# Substitutions in a minibinder against a Clostridium nitroreductase

The target is a nitroreductase from Clostridium: MAKEEYKRMKDKVEVVLKNYPYYLIALENPEKIEDDYKRIVNAINYVYERLDTTSKRIVDMLYYRDDWEARDIQKELMIDKNKFYDKKKKALDKFIIVLDNIC

The starting binder is: QKKAKKSRKRRLRRRLKRLKRELEFAYKVLFEALMSAIKKGKFSKRSIKAIKRILKIIQKLIQMYFKSLAELKN

Modelled complex:
Amino acid sequence: MAKEEYKRMKDKVEVVLKNYPYYLIALENPEKIEDDYKRIVNAINYVYERLDTTSKRIVDMLYYRDDWEARDIQKELMIDKNKFYDKKKKALDKFIIVLDNIC
Amino acid sequence: QKKAKKSRKRRLRRRLKRLKRELEFAYKVLFEALMSAIKKGKFSKRSIKAIKRILKIIQKLIQMYFKSLAELKN
């Protein structure tokens, strides 16, 4: 039950993170801004700014760019599988906490 | 070496596809901003500023697209 709720929240947050570049573009037109986009972007920026360099790169490559696969990220950053997934999980958990009240 | 080059090319193709989608969306946002200004009958300072910022984003996305295209050929 808690596991299923966590997974639903995780999946939703991952979609939101992949859409971050689109939210930034949409916010440049102030006459058609969705009320939630500014709050979402501010929340994402708050968490991202507090991540270490490696975790920032993981979020960039996996979500913002959405063009890297996990194995290739691990090779590029020269980190093993355990460290990669640990940093990914810790970052996502922070995004989930901050975005839970908005999404 | 062959596997790394193949993986890099696949990644660059995905990047081009993603940049194309972002460009299409930015063009849509630009069109909406222009049509809103046309319907109002005048270009306010706020509208002009927004259009300029959207155009700068489009220019940056185009630059990133051609950079990635050039990298794909190498």

All structures and binding outcomes described here are computed predictions, not measurements.

1. The first design is R46I+A50V+I57Y, all on the binder's second helix, where R46 and A50 rest against target P30 and I57 against target E28. Predicted binding is much weaker, so the starting sequence remains the working design. No reliable placement on the target emerges. Larger side chains at 50 and 57 may crowd the interface, but their effects cannot be separated from the loss of the arginine.

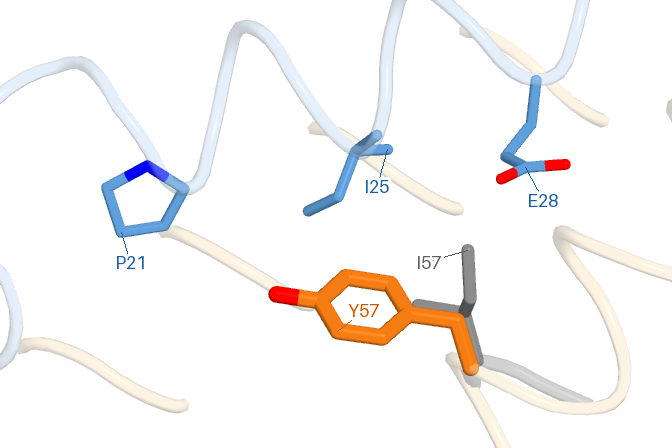
I57Y overlaid on the earlier pose near target P21, I25 and E28, with the old side chain gray, the new one orange and target residues blue. The close-ups each come from a single predicted structure, whose polar contacts are dashed; the text counts only contacts that most of the models share.

2. R11I+F25P alters the first helix, where R11 lies against target D67 and W68, and F25 covers target Y22, I25 and A26. The pair greatly weakens predicted binding and is dropped. The bound arrangement is uncertain. Proline is a plausible cause, since it removes the aromatic ring and lacks the backbone NH that a helix needs, though R11I may contribute.

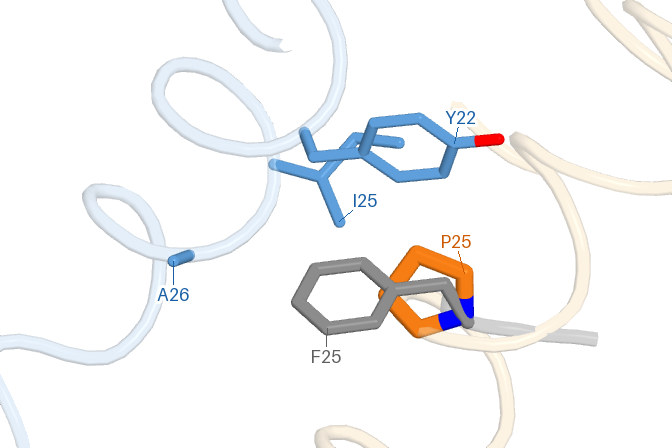
F25P overlaid on the earlier pose beside target Y22, I25 and A26.

3. A33Y+R53K replaces an alanine that grazes target N29 and an arginine that forms a salt bridge with target E28. Predicted binding is far weaker, and neither substitution is kept. With no dependable complex to inspect, the reasons are tentative: tyrosine may be too large beside the target loop, and lysine may not reproduce arginine's reach.

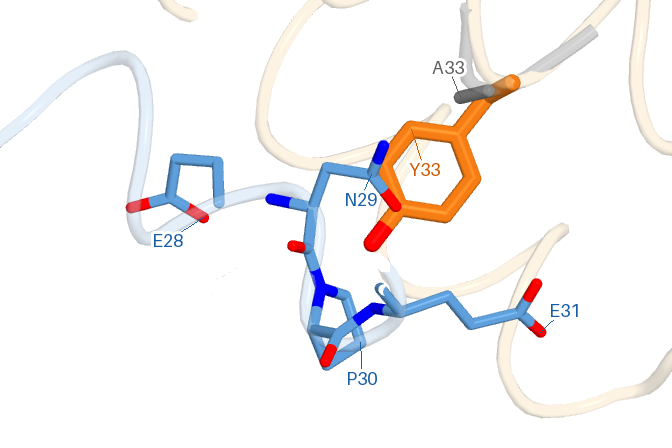
A33Y overlaid on the earlier pose near target E28, N29, P30 and E31.

4. In R15L+E32S, the original R15 touches target D67 and the like-charged R65, while E32 only brushes target N29 and K32. The design is set aside with much weaker predicted binding. It has no trustworthy placement, which suggests that removing an apparent charge repulsion does not make up for the polar side chains lost.

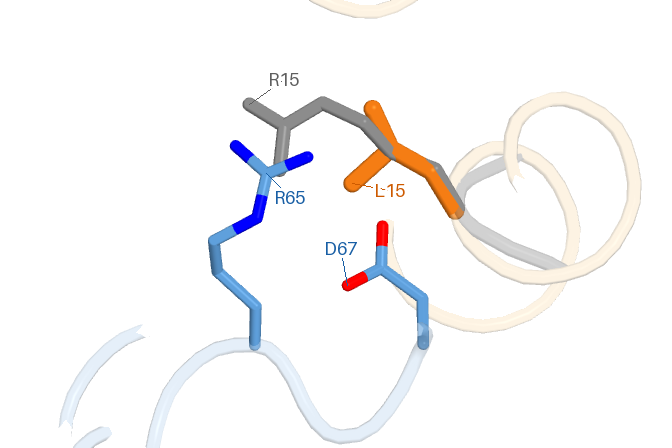
R15L overlaid on the earlier pose beside target R65 and D67.

5. K39R+M64E changes one residue on each helix, neither in steady contact with the target. Predicted binding is stronger, and this becomes the working design. The new residues make no steady contact either, although binder R14 gains a hydrogen bond to the backbone of target D67. Contacts at the substituted sites do not explain the gain.

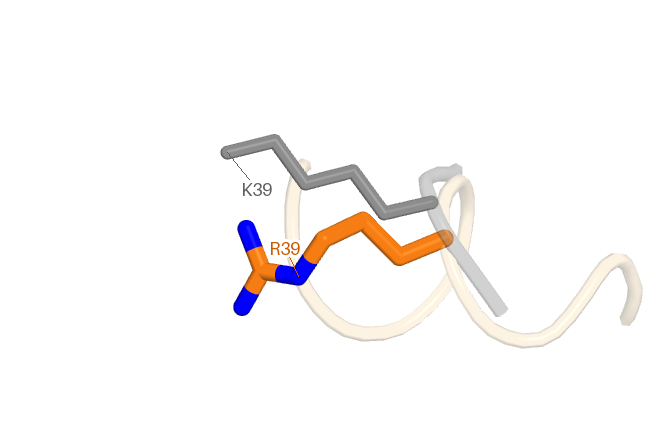
K39R, with no target residue close enough to be drawn.

6. R14Q+R21K+A26I lies along the first helix. R14 bonds to the backbone of target D67 and pairs with target E69, R21 skims target Y22, and A26 sits against target I25. Predicted binding weakens sharply, and the working design stands. No convincing complex forms. Glutamine cannot keep the salt bridge, and isoleucine may not fit where alanine does, so either could be responsible.

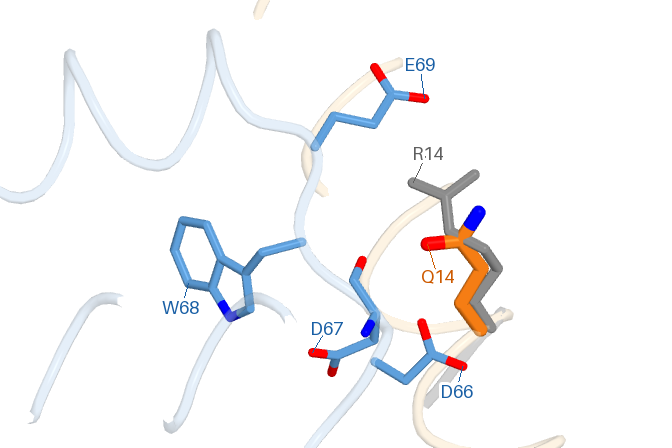
R14Q overlaid on the earlier pose near target D66, D67, W68 and E69.

7. Next is S7D+S36D+R46F. S7 hydrogen-bonds to target D72, S36 touches target E31, and R46 meets target P30 while forming a salt bridge with E31. Predicted binding is much weaker, so all three are discarded. Binder D7 now sits near the like charge of target D72, D36 only grazes target N29, E31 and K32, and F46 finds no steady partner. Adding negative charge and removing positive charge probably suits this acidic surface poorly.

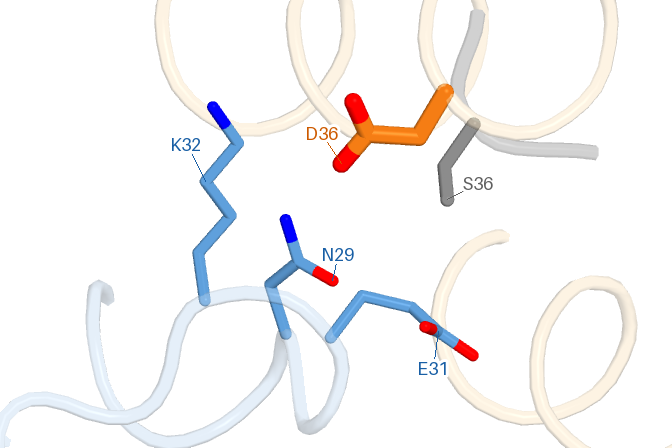
S36D beside target N29, E31 and K32.

8. In A33L+S36T+I54T, the old A33 and I54 lightly touch target N29 and E28, respectively, and S36 rests on target E31. Predicted binding is weaker, and the design is not kept. L33 now presses against target N29, T36 and T54 contact the target much as before, and binder E32 gains a hydrogen bond to N29. However, binder I57 loses target E28, perhaps because leucine's bulk or the more polar T54 changes how the second helix sits.

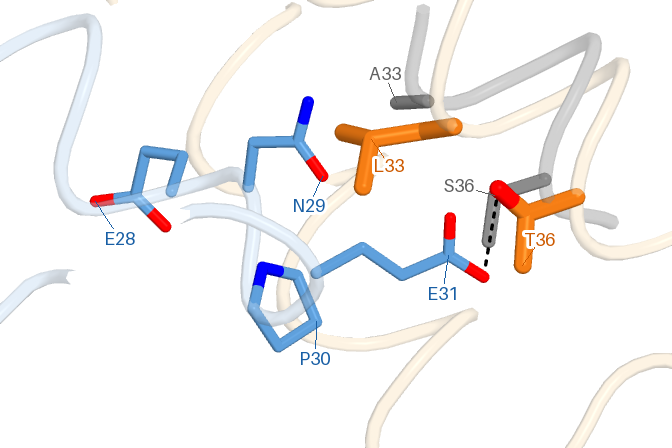
A33L+S36T beside target E28, N29, P30 and E31.

9. F25Q+R46S replaces the ring lying across target Y22, I25 and A26, and the arginine that meets target P30 and E31. The result is weaker predicted binding, leaving the working design unchanged. Q25 reaches only target I25, and S46 has no steady contact. Binder R21, E22 and V29 pick up packing, while binder A26 loses it. These adjustments apparently cannot replace a broad nonpolar contact and a salt bridge.

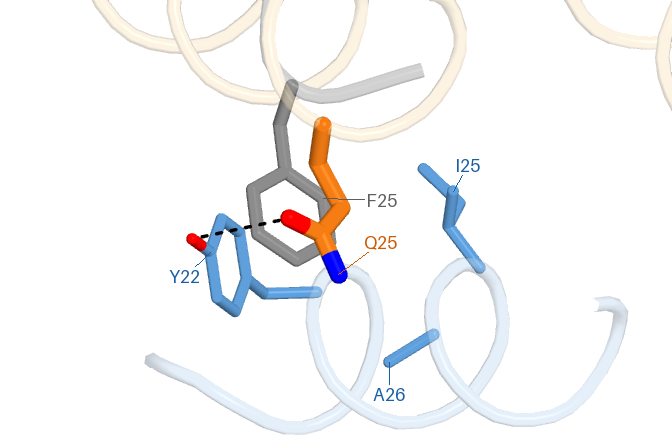
F25Q beside target Y22, I25 and A26.

10. V29T+S36H changes two first-helix residues, V29 against target I25 and S36 against target E31. Predicted binding strengthens, and both join the working design. T29 keeps I25 and adds target N29, while H36 lies against target P30 and E31 and hydrogen-bonds to the latter. Binder E32 and A33 also engage this loop, though binder K40, R46 and I57 each lose a contact. Side chains that combine packing with polarity seem to suit the loop, but neither substitution can be credited alone.

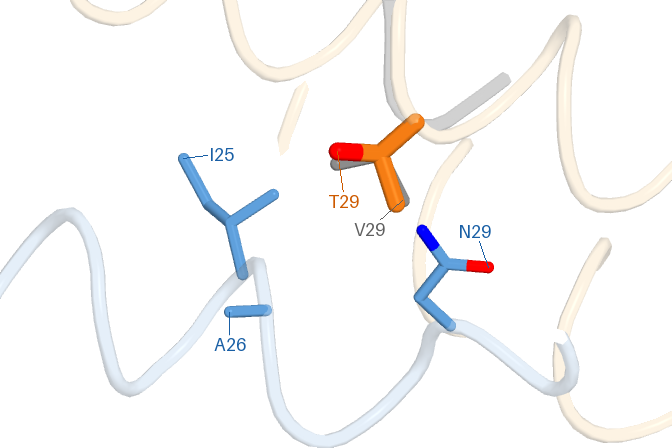
V29T beside target I25, A26 and N29.

11. R11T+I54V shortens two side chains: R11, which lies on target D67 and W68 near R65, and I54, which now rests on target E28. Predicted binding is far weaker, and the pair is dropped. The binder shifts, with T11 touching target D66 and W68 and V54 scarcely reaching E28. Binder R15 loses its packing, and binder R18 its bond to the backbone of target Y64. The longer side chains may help hold the whole binder in register.

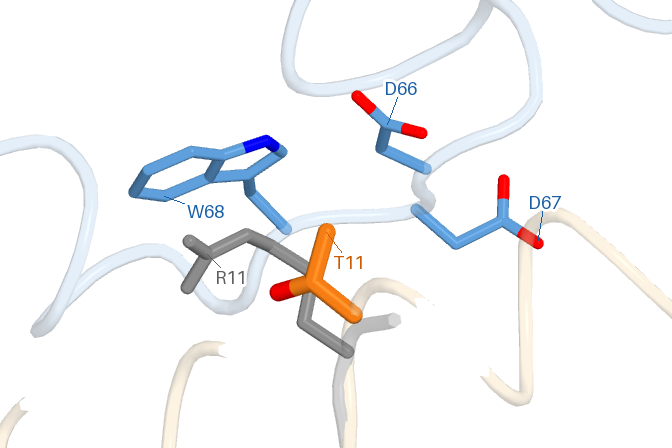
R11T beside target D66, D67 and W68.

12. R15K+R39H exchanges two arginines. R15 contacts target R65 and D67, and R39 by now forms a salt bridge with target E31. Much weaker predicted binding rules the design out. K15 retains only D67, H39 has no steady partner, and binder E22, T29 and A33 each lose some packing. Lysine lacks arginine's flat guanidinium group and histidine is mostly uncharged, so the helix may loosen at two distant points.

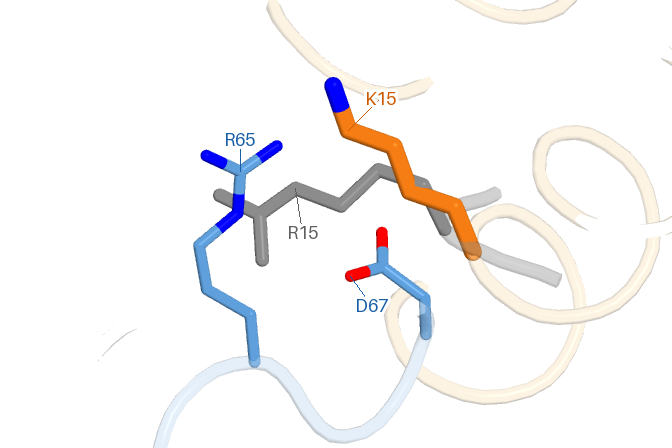
R15K beside target R65 and D67.

13. E32R+H36V faces the target loop, where binder E32 hydrogen-bonds to N29 and binder H36 engages P30 and E31. This design is also rejected, as predicted binding is much weaker. R32 hardly reaches target N29, V36 keeps only packing against target E31, and binder T29 loses N29. The lost hydrogen bonds and reduced packing along the loop probably both matter.

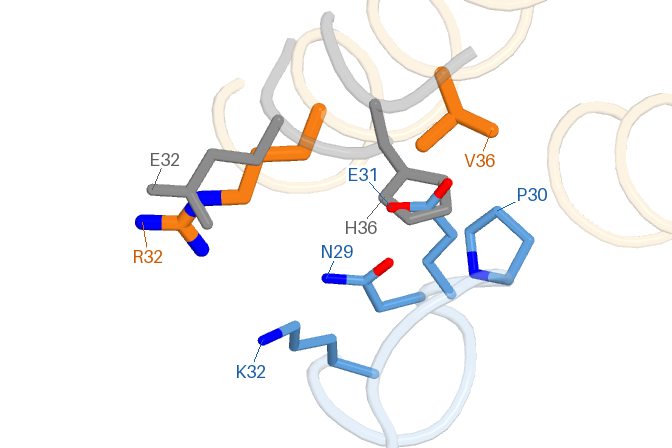
E32R+H36V beside target N29, P30, E31 and K32.

14. In R10G+R18N, the old R10 pairs with target E69, while R18 forms a salt bridge with target D66 and hydrogen-bonds to the backbone of target K18 and Y64. Predicted binding is far weaker, so both arginines stay. The binder cannot be placed reliably. Asparagine is probably too short to span R18's partners, and glycine both removes a charge and tends to destabilize helices.

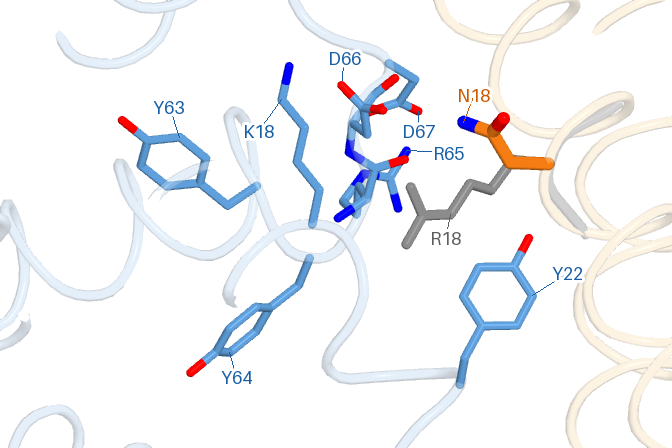
R18N overlaid on the earlier pose near target K18, Y64, R65 and D66.

15. R10A+R14Y replaces two arginines that pair with target E69, of which R14 also bonds to the backbone of target D67. Predicted binding again weakens greatly, and nothing is carried forward. No clear binding mode appears. Alanine favors helices, so lost attraction to the acidic loop is a likelier explanation here than helix disruption.

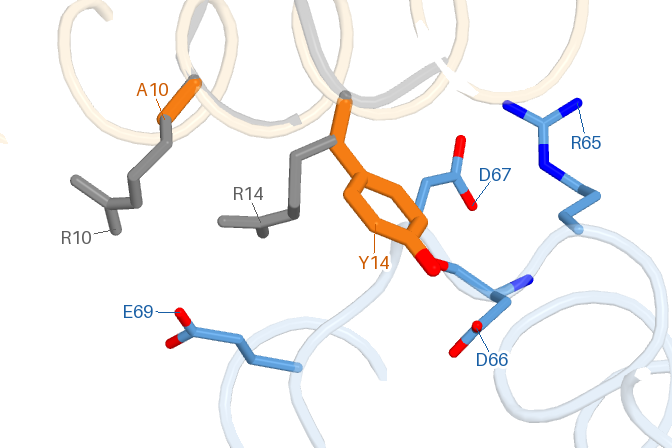
R10A+R14Y overlaid on the earlier pose near target R65, D66, D67 and E69.

16. R21Y+A26Y places tyrosines where R21 brushes target Y22 and binder A26 meets target I25. The pair gives much weaker predicted binding and is discarded. Its contacts cannot be assigned with confidence. Together with design 6, this suggests little room at binder position 26, although neither design changes that position alone.

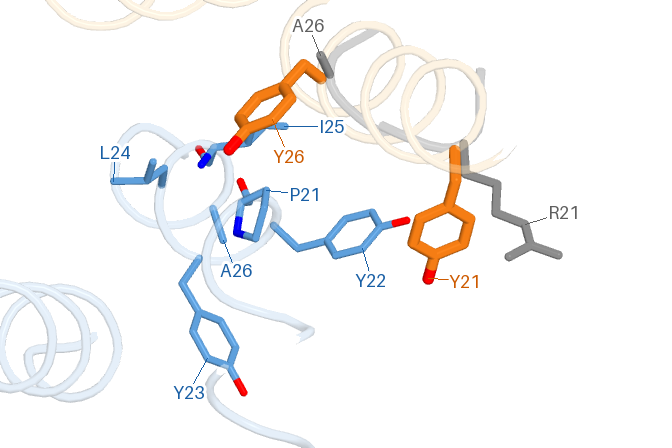
R21Y+A26Y overlaid on the earlier pose near target P21, Y22 and I25.

17. R18Y+E22F changes neighbors one helical turn apart. R18 links target D66 with the backbone of target K18 and Y64, and E22 lies against target P21 and Y22. Predicted binding is far weaker, and the working design holds. The complex is poorly defined. Tyrosine probably cannot reproduce arginine's network of bonds, and that loss could mask whatever phenylalanine does.

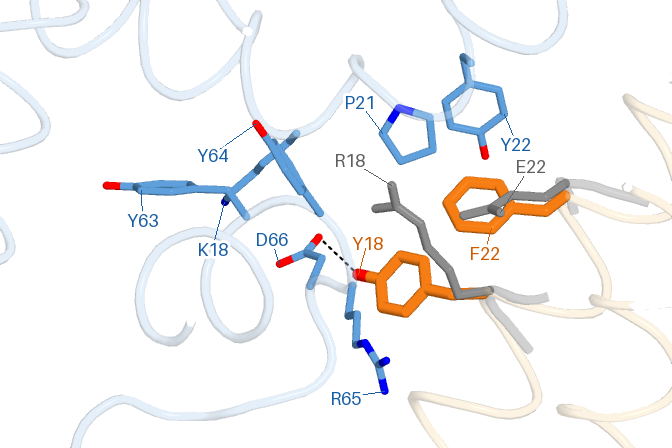
R18Y+E22F near target K18, P21, Y22, Y64 and D66.

18. R18W+I54K replaces the same arginine, with its bonds to target K18, Y64 and D66, and the isoleucine resting on target E28. Neither is kept, since predicted binding is much weaker. There is no credible placement to show whether lysine reaches E28. Every replacement of binder R18 has now accompanied a large loss, which points to a need for arginine even though each comes with another substitution.

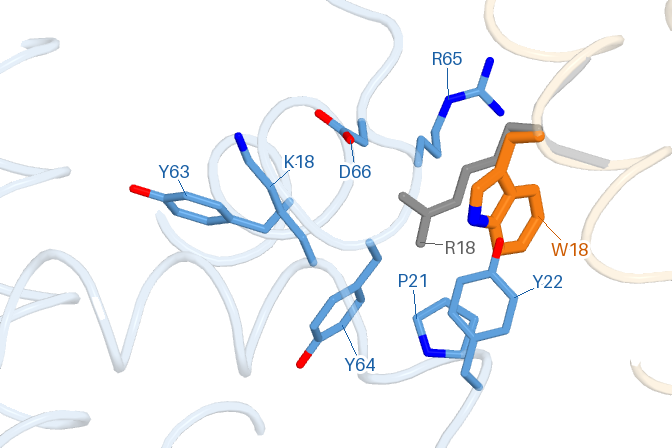
R18W overlaid on the earlier pose near target K18, Y22, Y64 and D66.

19. S7R+E22L+A50R spans both helices. S7 hydrogen-bonds to target D72, E22 lies on target P21 and Y22, and A50 just reaches target E28. Predicted binding is stronger, and all three enter the working design. R7 forms salt bridges with target E69 and D72 despite touching the like-charged R71. L22 keeps the contacts with P21 and Y22, and R50 lies against target E28 and P30, bonding to the E28 backbone. Binder R18 adds a bond to the backbone of target R65, while binder R14 and H36 lose some packing. The arginines' reach and leucine's match to a nonpolar patch are all plausible contributors.

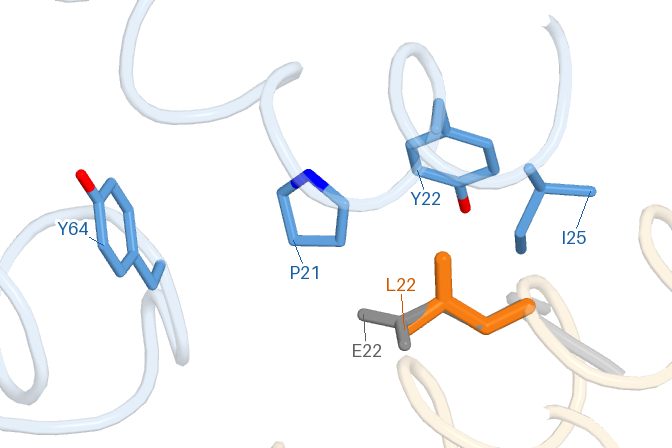
E22L beside target P21, Y22, I25 and Y64.

The best overall is design 19, whose predicted binding is much stronger than that of the starting binder. It carries S7R+E22L+V29T+S36H+K39R+A50R+M64E, accumulated from designs 5, 10 and 19.

Its sequence is: QKKAKKRRKRRLRRRLKRLKRLLEFAYKTLFEALMHAIRKGKFSKRSIKRIKRILKIIQKLIQEYFKSLAELKN

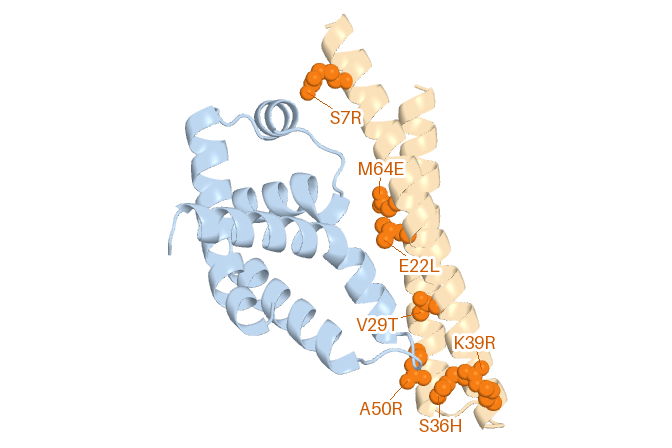
The whole final complex, with the target pale blue, the binder pale orange and side chains that differ from the start shown as orange spheres.

The predictions favor a first helix whose chemistry changes along its length to match the target, although preferences at single positions are inferred from grouped substitutions. Arginines at binder positions 7, 11, 14, 15 and 18 suit the largely acidic target stretch from D66 to D72, with R14 and R18 also bonding to the backbone. In the middle, nonpolar L22 and F25 and a small A26 cover the patch around target P21, Y22 and I25. Farther along, polar T29, E32 and H36, a small A33 and a positive R39 meet the target loop from N29 to E31. On the second helix, R50 and R53 engage target E28, while nonpolar I54 and I57 rest on target E28 and I25, respectively.

The predictions disfavor replacing the interface arginines, even with lysine, and placing acidic side chains opposite target D72 or E31. They also argue against enlarging binder positions 26 and 33, giving up the ring at 25 or the isoleucine at 54, and introducing proline or glycine into the binding stretch of the first helix.